# Fitting an antibody Fv to a bacterial DUF2283 protein

The antibody studied here covers a surface of strands and loops on a bacterial DUF2283 domain-containing protein. This target surface mixes exposed aromatic and aliphatic side chains with charged groups, many of them acidic, and with backbone atoms free to accept or donate hydrogen bonds.

Target sequence: MRITYDTQADALYIQLREGKFVRNQEVAEGVILDIGEGDVLLGIEILEASTRLSPGDLARVEVLMPLEWVSTSS

Starting Fv: VH: EVQLVQSGAEVKKPGSSVKVSCKASGGSFNDYVYSWVRQAPGQGLEWMGVIVPFYGTTDYAQKFQGRVTITADESTSTAYMELSSLRSEDTAVYYCARSTIGFPHSVFWYWGQGTLVTVSS VL: NFMLTQPHSVSESPGKTVTISCTRSSGSVESFYVQWYQQRPGSAPTTVIYRGKFRFSGVPDRFSGSIDSSSNSASLTISGLKTEDEADYYCQSYDSSTLSAVFGGGTKLTVL

Here is the predicted structure of the unmutated complex.
């Protein structure tokens, strides 16, 4: 999972997997799903992200996962 | 600040090749995708292809398949486009463009200044 | 494959409003969003609108984008027209059949 933010586009992208793009689907204002072959979710776009998220939320990401699960994944 | 700075203008003979560079600044090079778009004199914009450096993958427009090669060098933050077997109709301004990984064919947020390639005998 | 159709040229007086259309021949503008680029004479293109309606940073509020599902088109609207808006405007979208970006033919905006 890769998260990127472009300051001039004010766009946050959550990349879930690589795949062949099929279509966009806006599920809420400025929240767009990128759908791939086999109806697979490739990623999530959050547009105008500074108005939808607080500045503190954009600056901070916490991942709360079991350590055992993380160890076996690597 | 994102900037895409391209190499200078070139004059080439038919049958030769040209390699245009696009040096990127702002953000991590591998967080983005780099497309090449050309514009013949007095004509519109024409997409040539894209590279996704993070995955090392490329896609090319069918018109240029077999003649175009797009590469990237992370260590110098530079994308390259090489066009071979040049013809007079390849005379154009060549632009690089950059966006995020999300969908590499769909958005061109940032553009380089352009590189004029003139193919003449 | 598909085409994006734009008017060849439009003109309007300073202070007025102009709308530039972009019609997609197949596939929905709701599934394959339209982008808009401005190209002033002798300059590289710059991004104005992406994903149908979102302004790129530094683009004045007088520029707006919209889509119309019934006509399968996108529109770029420029209100309070200024002489500096005189440029070529290109729409662009994705072709899932050829996995490529497709540009419209461009619209020359003249500000009289």
């Amino acid at each position: 999972m890769r998260i990127t933010y472009d300051t001039q586009a004010d766009a946050l992208y959550i990349q879930l997997r690589e795949g062949k793009f099929v279509r966009n689907q806006e599920v809420a204002e400025g929240v767009i799903l990128d759908i791939g072959e086999g109806d697979v979710l490739l990623g999530i776009e959050i547009l105008e992200a500074s108005t939808r998220l607080s500045p503190g939320d954009l600056a901070r990401v916490e991942v709360l996962m079991p350590l055992e699960w993380v160890s076996t994944s690597s | 600040e994102v900037q895409l700075v391209q190499s200078g203008a070139e004059v080439k003979k038919p049958g030769s090749s040209v390699k245009v560079s696009c040096k990127a600044s702002g953000g991590s090079f591998n967080d983005y995708v780099y497309s090449w778009v050309r514009q013949a004199p007095g004509q519109g914009l024409e997409w040539m292809g894209v590279i996704v450096p993070f995955y090392g993958t490329t896609d090319y427009a069918q018109k240029f398949q077999g003649r175009v090669t797009i590469t990237a060098d992370e260590s110098t933050s530079t994308a390259y486009m090489e066009l071979s077997s040049l013809r007079s109709e390849d005379t154009a301004v060549y632009y690089c463009a950059r966006s995020t990984i999300g969908f590499p064919h769909s958005v061109f947020w940032y553009w380089g200044q352009g590189t004029l390639v003139t193919v003449s005998s | 494959n598909f085409m994006l159709t734009q008017p060849h040229s439009v003109s309007e007086s300073p202070g007025k409003t102009v709308t530039i259309s972009c019609t997609r021949s197949s596939g929905s503008v709701e599934s394959f969003y339209v982008q808009w680029y401005q190209q002033r004479p002798g300059s590289a293109p710059t991004t104005v609108i992406y994903r149908g309606k979102f302004r790129f940073s530094g683009v004045p509020d007088r520029f707006s984008g919209s889509i119309d599902s019934s006509s399968n088109s996108a529109s770029l609207t420029i209100s309070g027209l200024k002489t500096e808006d005189e440029a070529d405007y290109y729409c662009q979208s994705y072709d899932s059949s050829t996995l490529s970006a497709v540009f419209g033919g461009g619209t020359k905006l003249t500000v009289l």

All structures and binding effects described here are computed, and none is measured. Residues are numbered sequentially along each chain, and antibody residues are marked VH or VL. Each candidate is built on, and compared with, the best design so far, called the template.

## Contacts across VH and VL

The first candidate combines VH Tyr55 to Lys, VL Lys53 to Arg, VL Phe56 to Thr and VL Tyr94 to Asn. This variant is predicted to lose affinity and is set aside. VH Lys55 gains a salt bridge to target Glu18 but gives up a hydrogen bond to Gln15, while VL Arg53 pairs with target Glu26 and no longer with Glu29. The small polar replacements in VL remove rings that covered the target's Gln8, Ala9 and Phe21. Lost aromatic packing may explain the decline, though no single edit can be blamed.

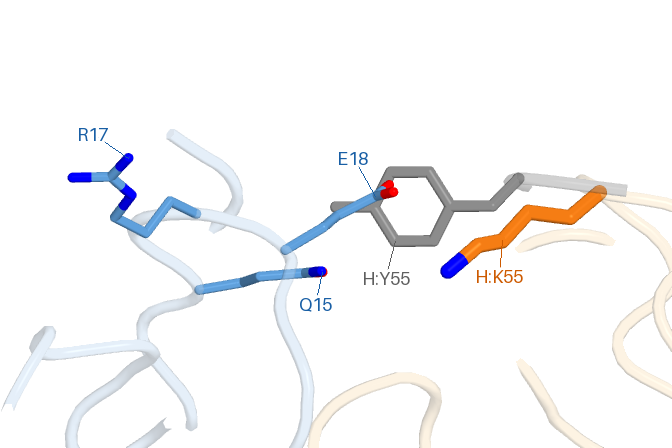
VH Tyr55 (gray, the old side chain) to Lys (orange, the new one), with target Gln15, Arg17 and Glu18 in blue. These views use one predicted model apiece and draw its polar contacts as dashes; the text goes by what most predictions agree on, which may be fewer bonds.

VH Phe54 to Gln, VH Phe103 to Asp, VH Tyr110 to Leu and VL Tyr94 to Met, applied together, yield a looser predicted binder, so the template stays. The original rings lie against the target's Arg2, Asp6, Gln8 and Phe21. This candidate cannot be placed reliably on the target, which leaves its new contacts unknown.

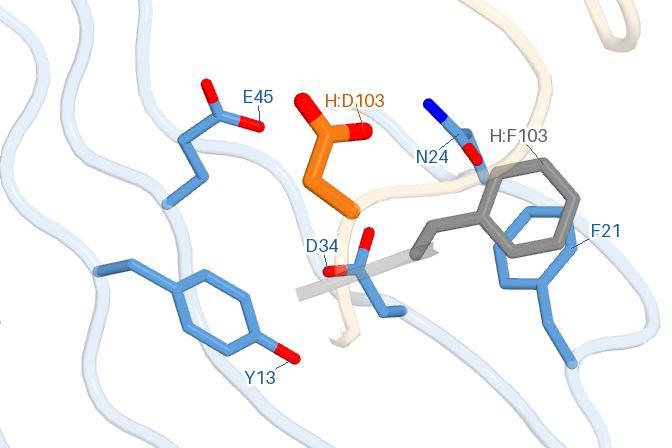
VH Phe103 to Asp, with target Tyr13, Phe21, Asp34 and Glu45.

Predicted binding with VH Trp109 to Tyr holds, and the edit is not kept. In CDR-H3, the tryptophan spans target Asp6, Ala9 and Ala11, whereas the smaller tyrosine reaches only Ala9. A new hydrogen bond from the VH Phe103 backbone to target Asp34 may offset losses here and in VL.

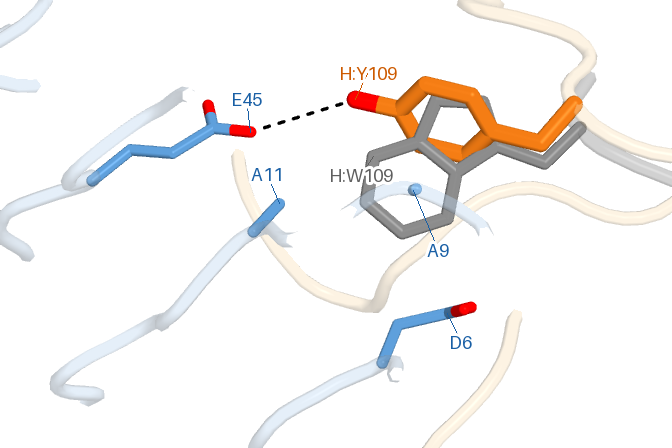
VH Trp109 to Tyr, with target Asp6, Ala9 and Ala11.

The VL Ser96 to Thr substitution is computed to be neutral for affinity. Threonine's extra methyl group turns a glancing CDR-L3 contact with target Val22 into closer packing, but the template keeps serine.

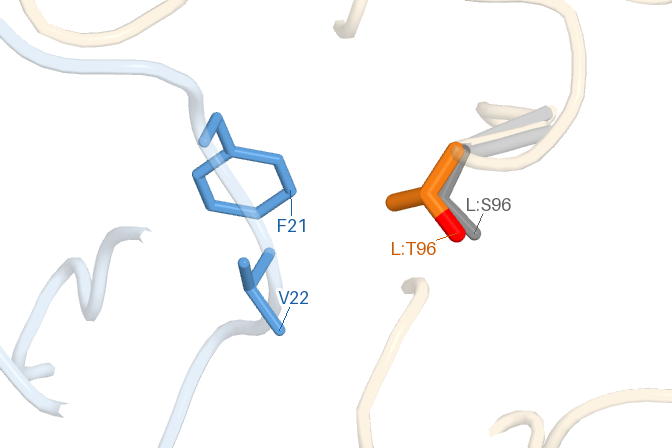
VL Ser96 to Thr, with target Phe21 and Val22.

For VL Phe54 to Tyr, the prediction is essentially no change in binding, and the edit is left out. This CDR-L2 ring still rests against target Gly30, Leu47 and Glu48, and it now hydrogen bonds to Glu26 and the Gly30 backbone. Such bonds may do little more than replace those the same groups make with water.

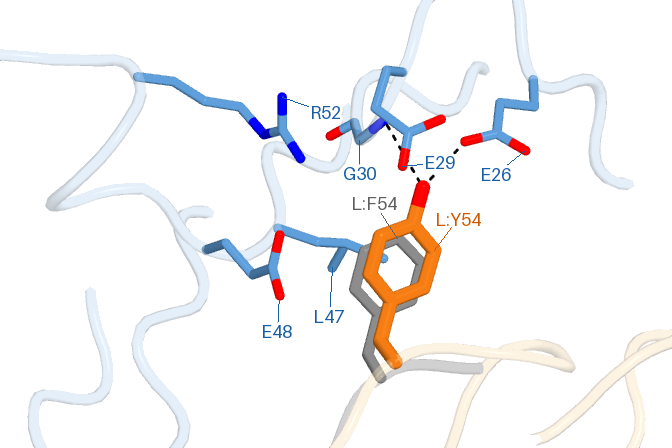
VL Phe54 to Tyr, with target Glu26, Gly30, Leu47 and Glu48.

VH Phe103 to Trp, compared with the template, is predicted to preserve affinity and is not adopted. The larger ring leaves target Phe21 and only grazes Tyr13, so its extra surface appears to go unused.

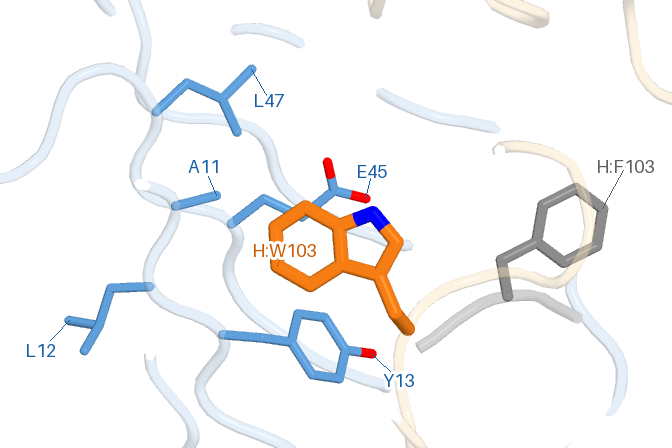
VH Phe103 to Trp, with the old binder overlaid on the new pose near target Tyr13, Glu45 and Leu47.

## The VL face and neighboring VH loops

The VL Tyr33 to Phe variant gains predicted affinity and becomes the template. Either ring in this CDR-L1 position sits against target Asn24 and Ile32, so the contacts do not explain the gain. One possibility is that phenylalanine avoids the cost of stripping water from a hydroxyl that has no partner on the target.

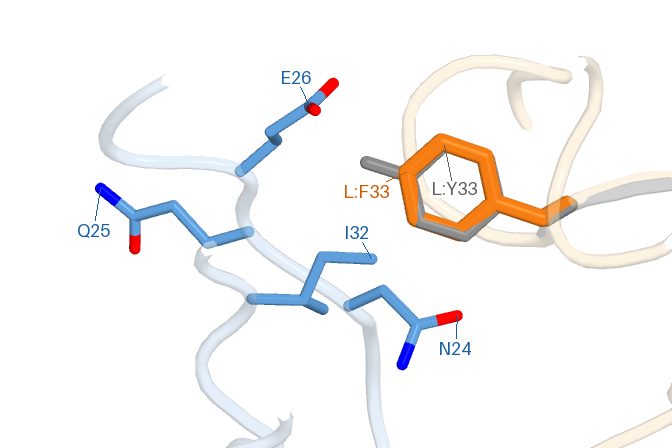
VL Tyr33 to Phe, with target Asn24, Glu26 and Ile32.

VH Tyr55 to Arg, VH Phe103 to Met, VL Glu30 to Gly and VL Phe54 to Asn together yield a looser modelled binder and are discarded. VH Arg55 trades the hydrogen bond to target Gln15 for a salt bridge to Glu18. VH Met103 meets target Tyr13 and Glu45 in place of Phe21, and VL position 30 stays marginal to target Asn24. VL Asn54 retains target Leu47 but loses Gly30 and Glu48. That reduced coverage could matter, but the effects cannot be separated.

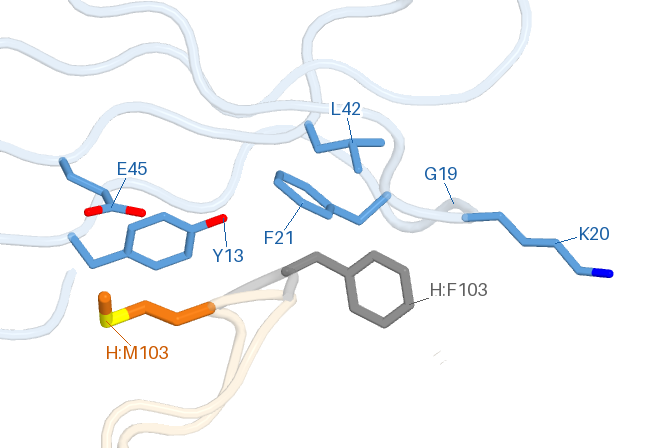
VH Phe103 to Met, with target Tyr13, Phe21 and Glu45.

Computed binding with VL Tyr94 to Ala worsens, so the template is unchanged. The CDR-L3 tyrosine leans against target Phe21, while alanine makes no lasting contact. VH His105 moves against that target ring, but VH Asp31, Ile101 and Trp109 lose contacts elsewhere. A methyl group seems too small to support this part of the interface.

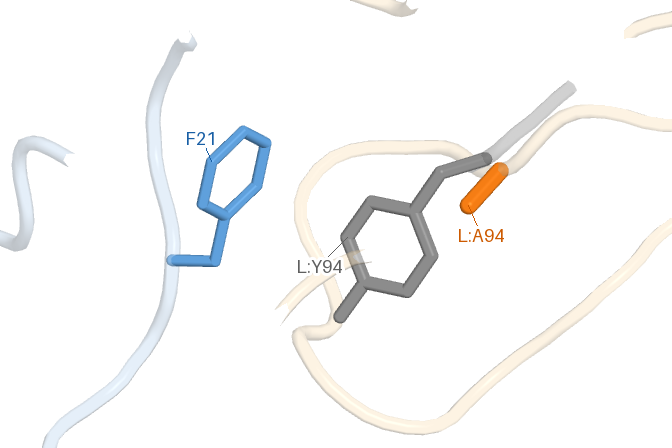
VL Tyr94 to Ala, with target Phe21.

The VL Tyr50 to Thr substitution is predicted to be neutral and is not carried forward. This framework tyrosine contacts target Ala9 and Leu47 and hydrogen bonds to the Ala9 backbone, whereas threonine only brushes Leu47. Neighbors may compensate, since VH Tyr110 now bonds to that backbone and VH Val2 engages target Gln8.

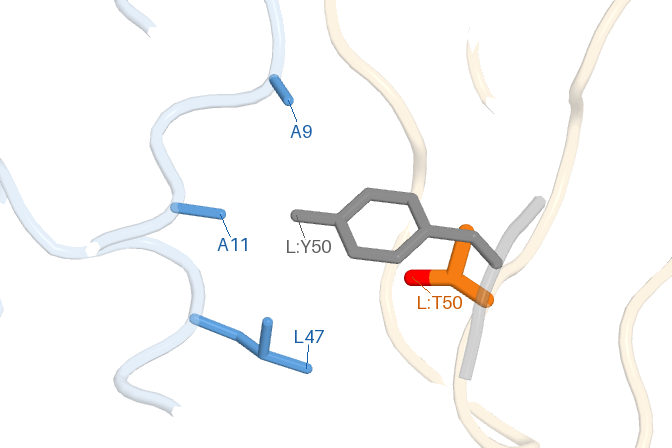
VL Tyr50 to Thr, with target Ala9, Ala11 and Leu47.

For VL Ser31 to Gln, expected binding is about the same, and serine stays. Glutamine adds contact with target Arg23. The hydrogen bond to target Asn24 persists, as it joins the two backbones and involves neither side chain.

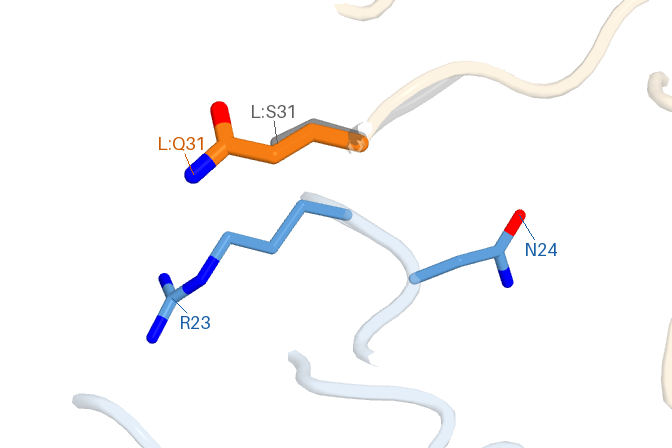
VL Ser31 to Gln, with target Arg23 and Asn24.

VL Tyr94 to Phe is predicted to preserve the template's affinity and is not taken up. The ring still meets target Phe21. Read alongside the alanine result, this suggests that nonpolar contact matters more here than the hydroxyl.

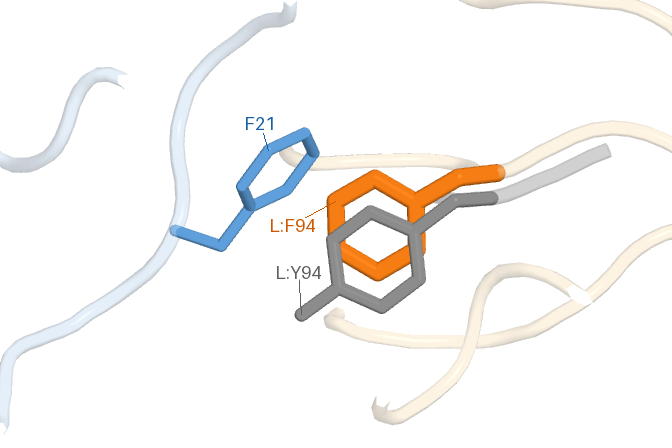
VL Tyr94 to Phe, with target Phe21.

## CDR-H3 and the surface around target Phe21

The VH Pro104 to Arg variant gains modelled affinity and becomes the template. Proline has no consistent contact with the target, while the long, positive arginine forms a salt bridge with target Glu18. That charge pairing is the likely benefit, although removing proline may also let the loop adjust.

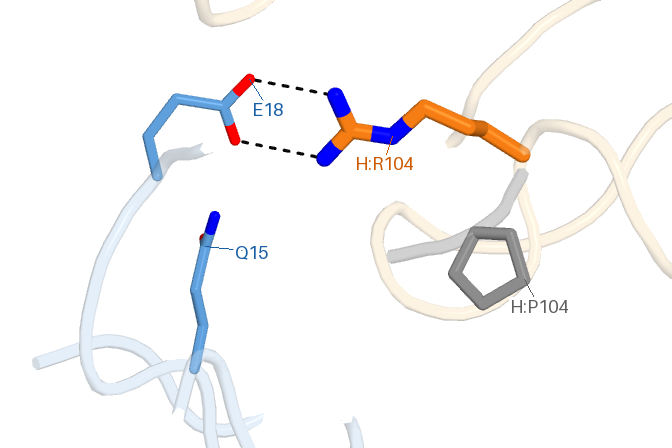
VH Pro104 to Arg, with the old binder overlaid on the new pose near target Gln15 and Glu18.

VH Phe103 to Asn, applied to this template, yields a looser predicted binder and is dropped. The phenylalanine now lies against target Tyr13 and Glu45, and asparagine replaces that packing with a hydrogen bond to Glu45. Next door, VH Arg104 loses its salt bridge, suggesting that a bulky side chain here also helps position the loop.

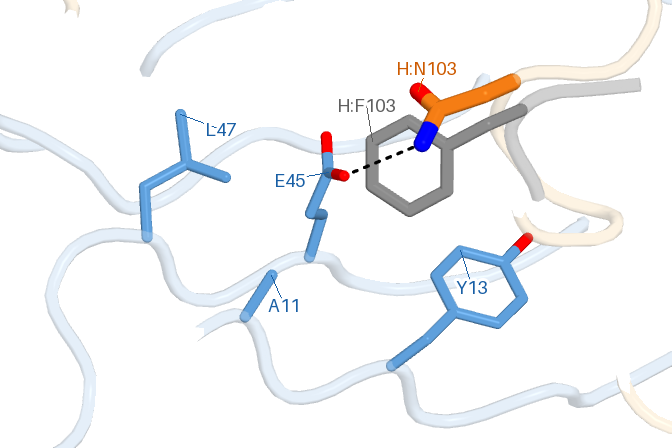
VH Phe103 to Asn, with target Tyr13, Glu45 and Leu47.

With VH Thr100 to Leu, VL Ser31 to Phe, VL Tyr94 to Val and VL Leu99 to Gln, predicted binding improves, and all are carried forward. VH Leu100 stretches across target Thr4, Tyr5 and Asp6, where threonine scarcely reached Thr4. VL Phe31 keeps the contacts that serine makes in this template, with target Arg23 and the Asn24 backbone.

VL Val94 gives up a hydrogen bond to the target's Phe21 backbone but, unlike alanine, stays in contact with that residue. VL Gln99 supplies a bond to the same backbone while remaining against target Lys20, and VL Phe32 and VL Ser96 also close in on target Phe21. Broader packing may underlie the gain, but no edit is tested alone.

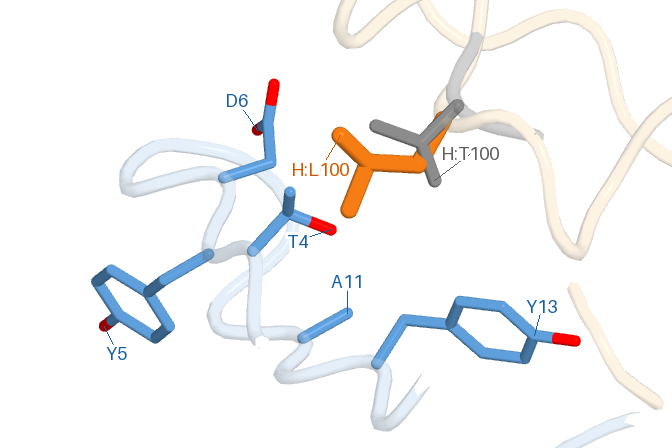
VH Thr100 to Leu, with target Thr4, Tyr5 and Asp6.

## The whole interface

That candidate is the best overall, and its predicted binding is far better than that of the starting Fv. It carries Leu100 and Arg104 in VH, and Phe31, Phe33, Val94 and Gln99 in VL. Its interface is modelled with confidence.

Final Fv: VH: EVQLVQSGAEVKKPGSSVKVSCKASGGSFNDYVYSWVRQAPGQGLEWMGVIVPFYGTTDYAQKFQGRVTITADESTSTAYMELSSLRSEDTAVYYCARSLIGFRHSVFWYWGQGTLVTVSS VL: NFMLTQPHSVSESPGKTVTISCTRSSGSVEFFFVQWYQQRPGSAPTTVIYRGKFRFSGVPDRFSGSIDSSSNSASLTISGLKTEDEADYYCQSVDSSTQSAVFGGGTKLTVL

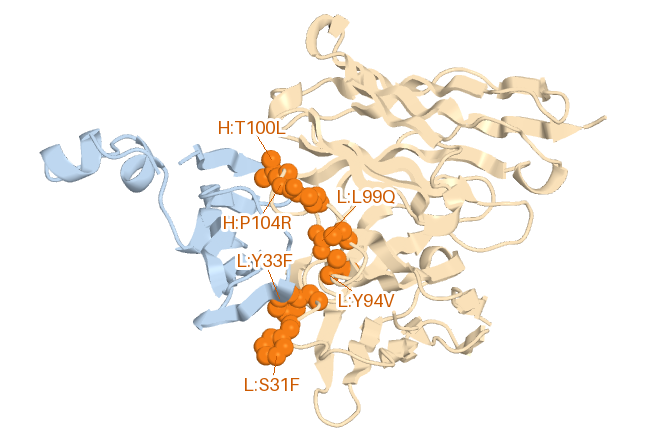
The final complex, with the target in pale blue, the binder in pale orange and side chains that differ from the start as orange spheres.

The predictions favor broad nonpolar contact supported by well-placed charges. The clearest preferences are phenylalanine at VL 33 against target Asn24 and Ile32, arginine at VH 104 opposite target Glu18, and an aromatic ring at VH 103 near target Tyr13. VL 94 appears to need enough nonpolar bulk to reach target Phe21. Valine there is favored only as part of a group with VH Leu100, VL Phe31 and VL Gln99.

Around these positions, VH Trp109, VH Tyr110 and VL Phe56 cover the target from Asp6 to Ala11, and VL Phe54 covers target Leu47. VH Asp31, VL Arg51 and VL Lys53 pair with target Arg2, Glu45 and Glu29, respectively.

The predictions argue against alanine at VL 94, a small polar residue at VH 103, and replacing several interface aromatics at once. They favor keeping this surface covered over trading its packing for an extra hydrogen bond.